The site on this bacterial DUF4188 domain-containing protein poses a problem of shape and desolvation. Tryptophans, phenylalanines and aliphatic side chains spread across helix, strand and loop, with two arginines among them. An antibody Fv has to fit that uneven, greasy surface without leaving polar groups buried and unpaired.

Target: MVQIGRFTAKHDGPLVVFLIGMRVNNWLRWREWLPVASAMGPMLSYLHQHPETGFLGANGPFFSPNFREIVTVQYWRSAEDLERFARQDPHLHPEAWRRFFRQSFKGGAVGIWHETYRAEAGAFESVYDNMPPYGLARATKAVPVRGKLESMRGRLSGSLGDSPRESAGPGP

Starting Fv: VH: QVQLVQSGAEVKKPGASVKVSCKAFGYTFDFQFYHWVRQAPGQGLEWVGWIIPSLDWINYAQKFQGRVTMTRDTSISTAYMELSRLRSDDTAVYYCARFNLDRWALDIWGQGTMVTVSS VL: DIQMTQSPSSVSASVGDRVTIACRASESIDNLLNWYQQRPGKAPQLLIYAFSNLYSGVPSRFSGSGSGTDFTLTINSLQPEDFATYYCQQANLPRLTFGGGTKLEIK

Co-folded model of the target and the binder:
């Protein structure tokens, strides 16, 4: 599972990084936080089976040391695709589930959050060293770090759909 | 009526592994926590870890990280605890217990499984 | 990891006496403190949950109190069946910890 050596993600064009998470504010109010927690797994399972949604893959879930905070990092083709999924999927956003989340906010026993970042082509890069398939490389395609990809600038340019000559000298 | 029934006593040599089962009797409960607690002869209670079978959420006491594995088979309502690289100081009665969500406490305990580690 | 300090480690008392057992957490546990009774050769049994609530069937001579980090179990008018070992336990996830126990012996 661990891949010895350095690899990076190969993904042409733009992408979206979507962070989504929850926090248990009161353990005793399990009727409020447990359904939120139980919804996360089926949603990800659905997305992994339905790449036509624009979902590329996910990393996590990650838990805080006190186990109250859970976050998942998702990779999407576009913000439009993510918004379409969030608005229009009857399988994973039933009326009862949406009503329940409003109840949870009102009571305060569970919190939910998300952050969405759009990255244009040329605005992202990654490096993994002695890692299993991970992050963006798992969500897209893992390729060895070789040639122009040995510099940050070379890896940034990789999403522009080319492999030109060496990048400019040492830069940020 | 919920009841927890554990597998029988085990005698093991140092370095071996042991797997203790805990079968729940009663109706299916989707979000039950199963806790494992041990008690060495003449000693107090020591929490080993917990699993929530329906979420596949697991947490182990730091002392047991890397040596304990908790699993479940929901089709037969059974939780498992496996402890590897056994040492003589792992000799204890191992209990499974249900964590009641409304009381936030361990309200039903199995009968215990004696694990003896001796050369 | 939250440390639970329980005192005394043992106590000798007579039937009819009042006994108090203390339990201290190394940090606040949001009053998620339970008490268990364990008779020799038996599995523990829940006695008090959420620091002060008696479990079903537990006699009213048992009571729990405290807040923050300091909690007590009180037994008024000891009965012969009360001679057992008592454990406190914090349940503020992810990790649970027990106190060291208090053995209550007949004098």
């Amino acid at each position: 599972m661990v891949q010895i050596g350095r690899f990076t993600a190969k993904h042409d064009g733009p992408l979206v990084v979507f962070l989504i998470g929850m926090r248990v504010n009161n353990w005793l109010r399990w009727r409020e936080w447990l359904p939120v927690a139980s919804a996360m797994g089926p949603m990800l399972s659905y997305l992994h089976q339905h790449p036509e949604t624009g979902f590329l893959g996910a990393n996590g879930p990650f838990f805080s040391p006190n186990f109250r905070e859970i976050v998942t990092v998702q990779y999407w083709r576009s913000a439009e695709d993510l918004e379409r999924f969030a608005r229009q999927d009857p399988h994973l956003h039933p009326e009862a589930w949406r009503r329940f989340f409003r109840q949870s906010f009102k009571g305060g026993a569970v919190g939910i959050w998300h952050e969405t970042y759009r990255a244009e082509a040329g605005a992202f890069e990654s490096v993994y060293d002695n890692m299993p398939p991970y992050g963006l490389a798992r969500a897209t395609k893992a390729v060895p770090v070789r040639g122009k990809l040995e510099s940050m600038r070379g890896r940034l340019s990789g999403s522009l759909g080319d492999s030109p000559r060496e990048s400019a000298g040492p830069g940020p | 009526q919920v009841q927890l029934v554990q597998s029988g006593a085990e005698v093991k040599k140092p370095g071996a592994s042991v797997k203790v089962s805990c079968k729940a009797f009663g109706y299916t409960f989707d979000f039950q926590f199963y806790h494992w607690v041990r008690q060495a002869p003449g000693q107090g209670l020591e929490w080993v870890g917990w699993i929530i079978p329906s979420l596949d959420w697991i947490n182990y006491a730091q002392k047991f990280q890397g040596r304990v594995t908790m699993t479940r088979d929901t089709s037969i309502s059974t939780a498992y605890m496996e402890l590897s690289r056994l040492r003589s100081d792992d000799t204890a009665v191992y209990y499974c217990a249900r964590f009641n969500l409304d009381r936030w406490a361990l309200d039903i305990w199995g009968q215990g499984t004696m694990v003896t580690v001796s050369s | 990891d939250i440390q639970m300090t329980q005192s005394p480690s043992s106590v000798s008392a007579s039937v009819g006496d009042r006994v108090t057992i203390a339990c201290r957490a190394s940090e606040s546990i949001d009053n998620l403190l339970n008490w268990y009774q364990q008779r020799p050769g038996k599995a523990p049994q829940l006695l008090i949950y959420a620091f002060s609530n008696l479990y079903s069937g537990v006699p009213s001579r048992f009571s729990g109190s405290g807040s923050g980090t300091d909690f007590t179990l009180t037994i008024n008018s000891l009965q012969p069946e009360d001679f057992a070992t008592y454990y406190c336990q914090q349940a503020n996830l992810p990790r649970l910890t027990f106190g060291g126990g208090t053995k209550l012996e007949i004098k």

All structures and binding effects here are computed predictions, not experimental findings. HC and LC mark the binder's heavy and light chains, each numbered sequentially, and residues without a chain label belong to the target.

## Mutant 1: HC 57, HC 101, LC 92

We begin with HC Trp57Val, HC Leu101Tyr and LC Asn92Asp. HC Trp57, in CDR-H2, lies against Ala37, Phe63, Phe67 and Ile70. HC Leu101, in CDR-H3, rests on Trp30 and makes a backbone hydrogen bond to it, while LC Asn92, in CDR-L3, hydrogen-bonds to Arg68.

With these mutations, the Fv may well bind far less avidly, so the starting design stays. No reliable pose emerges. Valine probably cannot cover what the indole did, and tyrosine may crowd Trp30, but their effects cannot be separated.

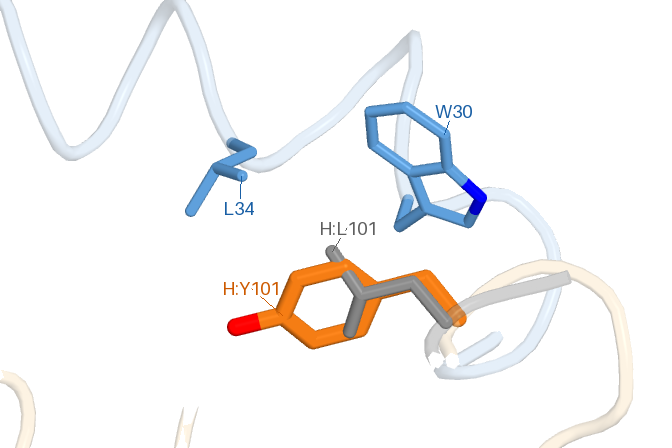
HC Leu101Tyr overlaid on the earlier pose near Trp30 and Leu34, with the old side chain gray, the new one orange and target residues blue. Each close-up shows one of several predicted models, with close polar atoms joined by dashes; only those that persist from model to model count as bonds in the text.

## Mutant 2: HC 31, HC 55

Next come HC Phe31Ser and HC Leu55Glu. HC Phe31, in CDR-H1, has no lasting contact, whereas HC Leu55, in CDR-H2, leans on helical Ala37 and Ser38.

Predicted binding is lower, and the pair is dropped. The pose is uncertain, though a carboxylate would plausibly be costly to desolvate where leucine sat.

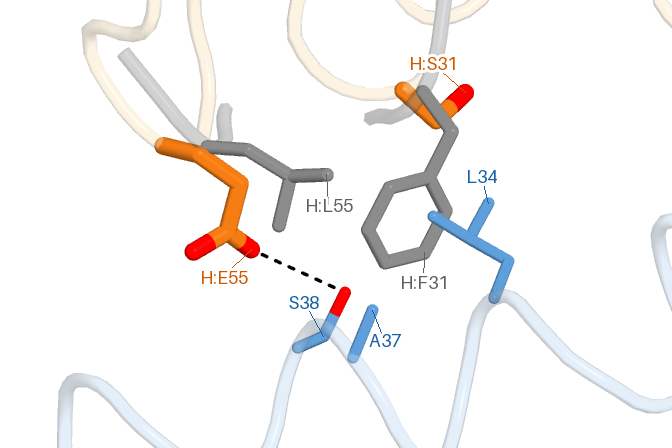
HC Leu55Glu and HC Phe31Ser with Leu34, Ala37 and Ser38.

## Mutant 3: HC 33, HC 104

HC Phe33Glu and HC Trp104Lys exchange rings for charges. HC Phe33, in CDR-H1, grazes Trp33, and HC Trp104, in CDR-H3, covers Trp27, Leu28 and Trp33.

The prediction is a large regression from the running best, which stands. The mutant cannot be placed with confidence; presumably the charges compensate poorly for lost aromatic surface.

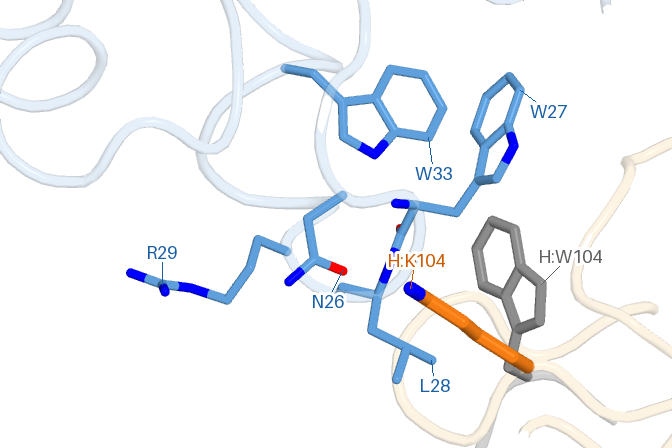
HC Trp104Lys overlaid on the earlier pose near Trp27, Leu28 and Trp33.

## Mutant 4: HC 31, LC 93

HC Phe31Asp replaces a ring with no steady partner, and LC Leu93Pro alters a CDR-L3 contact with Trp27.

Here the mutations raise predicted binding, and both carry forward. The proline still touches Trp27 and the aspartate finds no stable contact, so contacts do not explain the gain. Proline might stiffen the loop usefully.

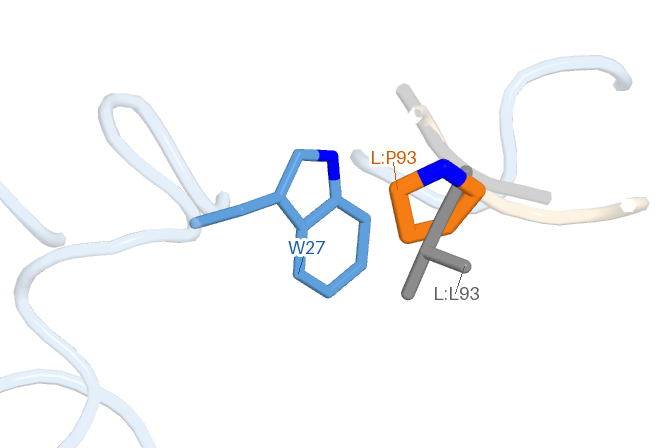
LC Leu93Pro beside Trp27.

## Mutant 5: HC 52, HC 99, HC 102

HC Ile52Phe in CDR-H2 joins HC Phe99Leu and HC Asp102Glu in CDR-H3. Of the old residues, only HC Asp102 consistently engages the target, hydrogen-bonding to Trp30 and forming a salt bridge with Arg31.

The computed effect is favorable, making this the running best. HC Phe52 reaches Trp33 and Leu34, HC Glu102 keeps both polar interactions, and HC Leu99 has no steady contact. Elsewhere, HC Asp31 meets Leu34, and HC Phe33 and HC Trp57 meet Trp27, while HC Trp104 leaves Trp33 and LC Asp30 loses its salt bridge to Arg68. Added nonpolar burial may outweigh those losses.

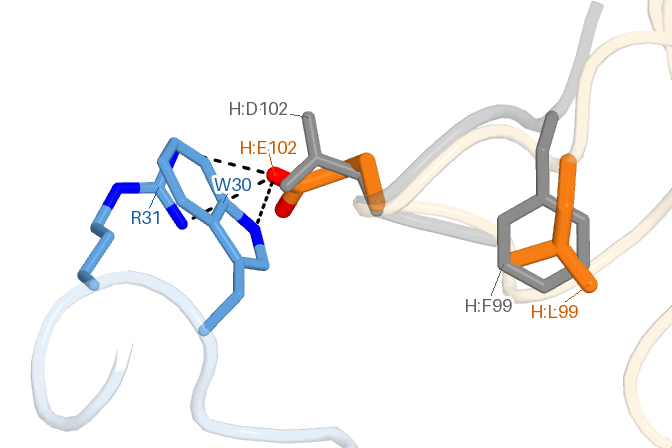
HC Asp102Glu and HC Phe99Leu with Trp30 and Arg31.

## Mutant 6: HC 55, HC 103, HC 104

Now take HC Leu55Ile, HC Arg103Ser and HC Trp104Phe. The leucine touches Ala37 and Ser38, the CDR-H3 arginine has no persistent partner, and the tryptophan covers Trp27 and Leu28.

This Fv is expected to bind less avidly and is set aside. HC Ile55 moves to Met40, Phe63 and Ile70, and HC Phe104 retains both contacts. Hydrogen bonds form to Ser38 and between HC Leu101 and Trp30, but HC Glu102 loses its bond to Trp30, HC Phe33 leaves Trp27 and HC Trp57 leaves Ala37. So mixed an exchange offers no clear cause.

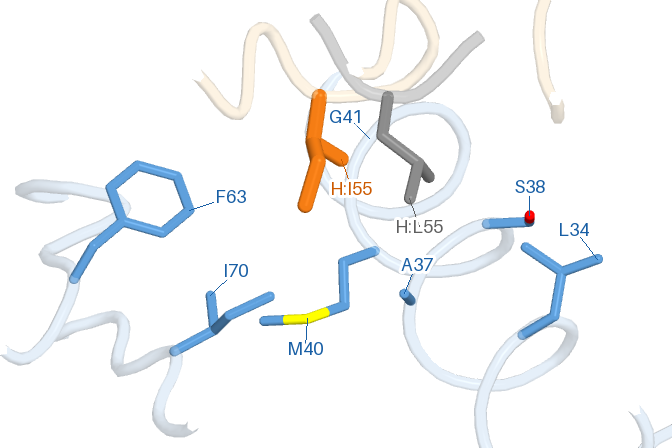
HC Leu55Ile among Ala37, Ser38, Met40, Phe63 and Ile70.

## Mutant 7: HC 55, HC 56, HC 104

HC Leu55Ile and HC Trp104Phe return, again altering contacts with Ala37 and Ser38, and with Trp27 and Leu28. Their companion is HC Asp56Gly, at a CDR-H2 position lacking steady contact.

Predicted binding is higher, and all three are kept. The pose shifts: HC Ile55 nestles among Met40, Gly41, Pro61 and Ile70, HC Gly56 brushes Phe63, and HC Phe104 lies on Leu28 and Trp30. HC Asp31 trades Leu34 for a hydrogen bond to Ser38, HC Trp50 swaps Phe67 for Trp27, and HC Phe52 gains Ala37. Glycine may let the loop settle differently, although retaining HC Arg103 could also explain the contrast with mutant 6.

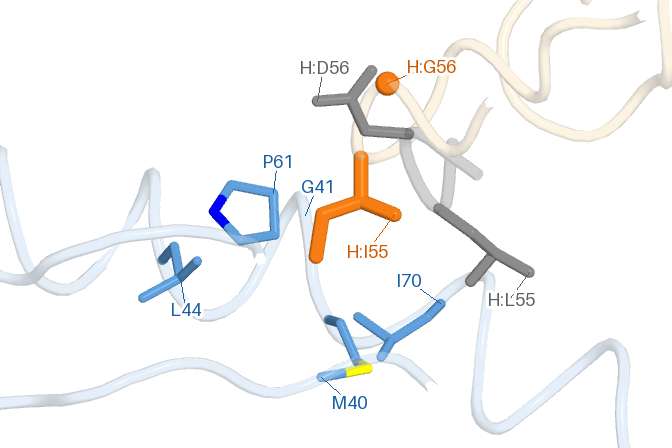
HC Leu55Ile and HC Asp56Gly near Met40, Gly41, Pro61 and Ile70, with the old binder overlaid on the new pose.

## Mutant 8: HC 33, HC 101, LC 94

The mutations are HC Phe33Leu, HC Leu101Phe and LC Pro94Leu. HC Phe33 touches Trp33, HC Leu101 contacts Leu34 as well as Trp30, and LC Pro94, in CDR-L3, meets Trp27 and Phe67.

Modelled binding falls far below the running best, and none is retained. No dependable pose is found. Since all three remain hydrophobic, shape or loop conformation is the likelier problem.

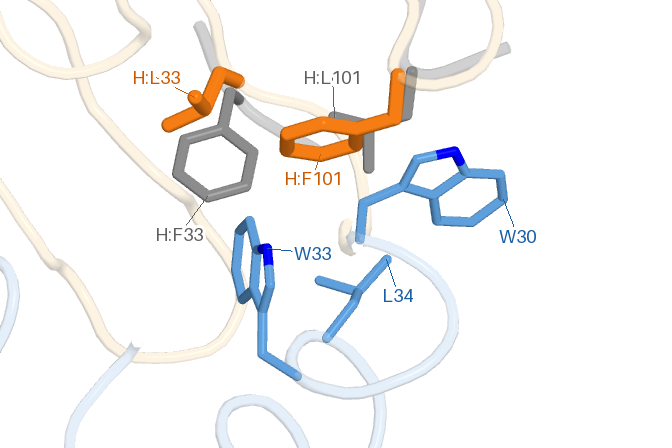
HC Leu101Phe and HC Phe33Leu with Trp30, Trp33 and Leu34.

## Mutant 9: HC 31, HC 55

HC Asp31Gln changes a hydrogen-bond partner of Ser38, and HC Ile55Tyr changes the residue against Met40, Gly41, Pro61 and Ile70.

Together they sharply lower predicted binding and are discarded. Without a trustworthy pose, I can only suspect that tyrosine is too large for the isoleucine's niche.

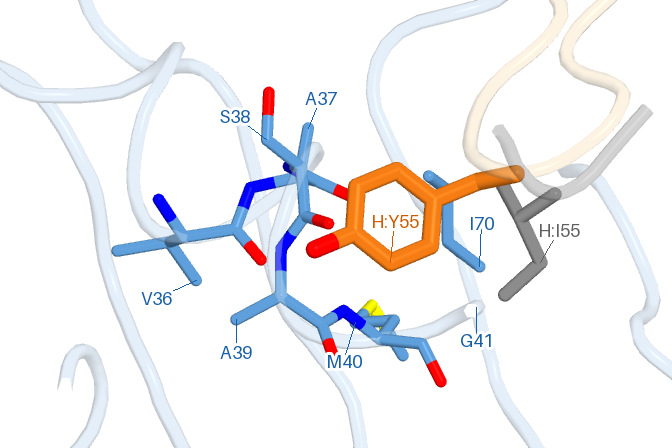
HC Ile55Tyr overlaid on the earlier pose near Met40, Gly41 and Ile70.

## Mutant 10: HC 54, HC 102

HC Ser54Ala removes a CDR-H2 hydroxyl bonded to the Ser38 backbone. HC Glu102Asp shortens the acid that lies on Trp30 and pairs with Arg31.

The modelled effect is unfavorable, so neither stays. HC Ala54 merely touches Ser38, HC Asp102 keeps only the salt bridge, and HC Asp31 also loses its Ser38 bond. Weaker anchoring along the helix is a reasonable reading.

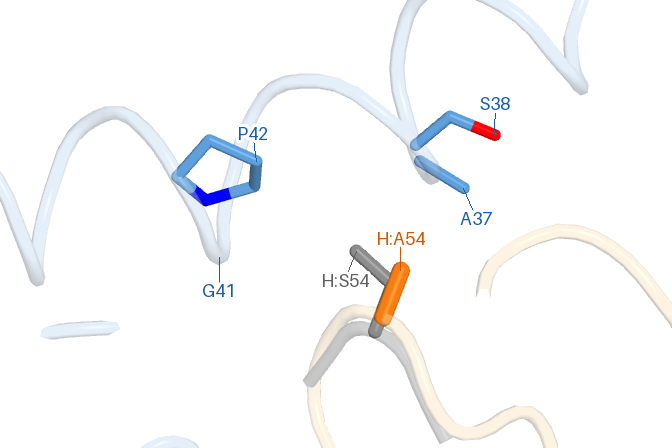
HC Ser54Ala with Ala37, Ser38, Gly41 and Pro42.

## Mutant 11: HC 50, HC 59, LC 95

HC Trp50Phe and HC Asn59Ser in CDR-H2 accompany LC Arg95Ser in CDR-L3. The tryptophan contacts Trp27, and the other two rest against Phe67.

With these, the Fv may well bind much less avidly, and the running best holds. In a shifted pose, HC Phe50 and HC Ser59 touch Phe67 while LC Ser95 disengages. HC Phe52 leaves Ala37 and Ser38, which HC Ile55 picks up, and HC Asp31 loses its hydrogen bond. The larger side chains may have braced the Fv's orientation.

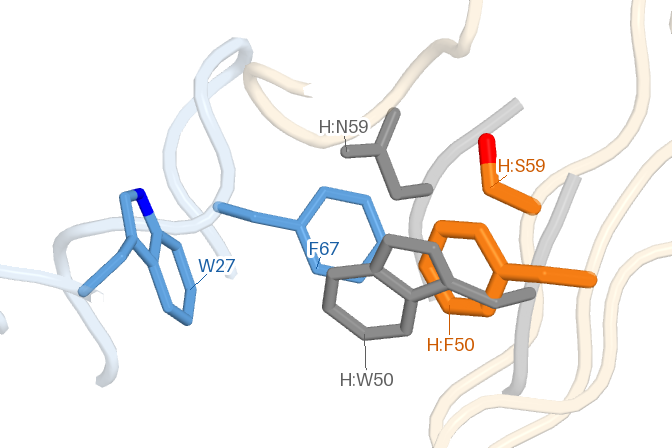
HC Asn59Ser and HC Trp50Phe with Trp27 and Phe67.

## Mutant 12: HC 31, HC 57, HC 59

Consider HC Asp31Trp, HC Trp57Leu and HC Asn59Phe. The aspartate bonds to Ser38, the tryptophan spans Trp27, Phe63, Arg68 and Ile70, and the asparagine touches Phe67.

Computed binding is far lower, and the set is dropped. No pose is convincing. As in mutant 1, an aliphatic residue may fail to replace the broad indole, though neither mutant isolates that change.

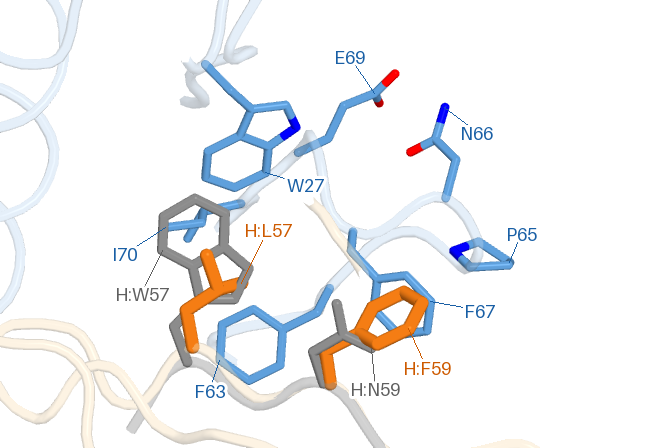
HC Trp57Leu and HC Asn59Phe overlaid on the earlier pose near Trp27, Phe63, Phe67 and Ile70.

## Mutant 13: HC 54, HC 58, LC 93

This one combines HC Ser54His, HC Ile58Val and LC Pro93Ala. The serine bonds to the Ser38 backbone, the CDR-H2 isoleucine touches Phe63, and the proline meets Trp27 and Leu28.

A steep regression is predicted, leaving the running best unchanged. The geometry is unresolved, but histidine could crowd the helix while the smaller replacements give up packing.

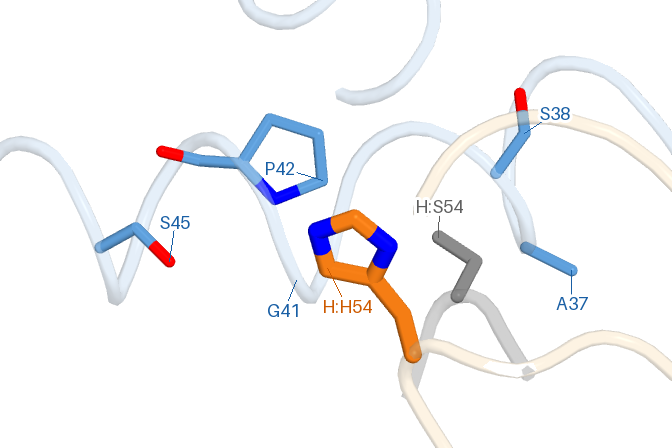
HC Ser54His near Ser38, Gly41 and Pro42.

## Mutant 14: HC 52, HC 104, LC 94

HC Phe52Arg replaces the ring on Leu34, Ala37 and Ser38, HC Phe104Leu the ring on Leu28 and Trp30, and LC Pro94Glu the proline against Trp27 and Phe67.

Here the mutations greatly lower expected binding and are not kept. No clear pose results; putting charges against largely nonpolar patches is a likely cost.

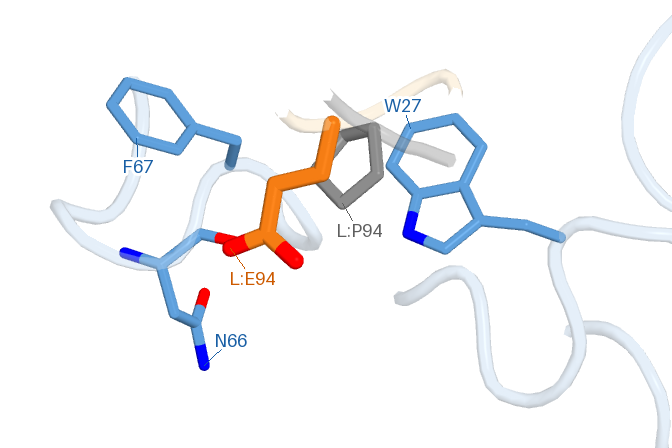
LC Pro94Glu overlaid on the earlier pose near Trp27, Asn66 and Phe67.

## What the target wants

The overall best is mutant 7, predicted to bind far better than the start, with a confidently modelled interface. It carries HC Phe31Asp, HC Ile52Phe, HC Leu55Ile, HC Asp56Gly, HC Phe99Leu, HC Asp102Glu, HC Trp104Phe and LC Leu93Pro.

Final Fv: VH: QVQLVQSGAEVKKPGASVKVSCKAFGYTFDDQFYHWVRQAPGQGLEWVGWIFPSIGWINYAQKFQGRVTMTRDTSISTAYMELSRLRSDDTAVYYCARLNLERFALDIWGQGTMVTVSS VL: DIQMTQSPSSVSASVGDRVTIACRASESIDNLLNWYQQRPGKAPQLLIYAFSNLYSGVPSRFSGSGSGTDFTLTINSLQPEDFATYYCQQANPPRLTFGGGTKLEIK

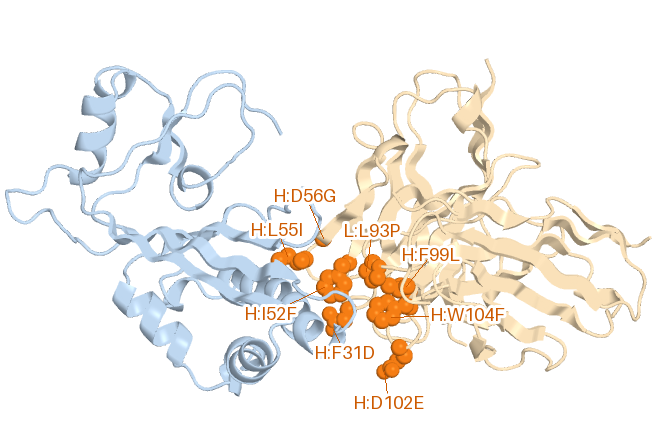
The final complex, with the target pale blue, the binder pale orange and side chains that differ from the start as orange spheres.

Because mutations came in groups, individual preferences remain inferences. The predictions favor a fitted hydrophobic surface centered on CDR-H2: phenylalanine at HC 52 against the helix, isoleucine at HC 55 beside glycine at HC 56, and tryptophans at HC 50 and HC 57. Leucine at HC 101, aromatic rings at HC 33 and HC 104, and prolines at LC 93 and LC 94 cover the tryptophan-rich stretch, while HC Asn59 and LC Arg95 support Phe67.

They also favor particular polar anchors: aspartate at HC 31 and serine at HC 54 for Ser38, and glutamate at HC 102 for Arg31. They argue against charges at the hydrophobic positions, bulky rings at HC 54, HC 55 or HC 101, and trimming the side chains that meet Trp27, Phe63 and Phe67 from CDR-H2.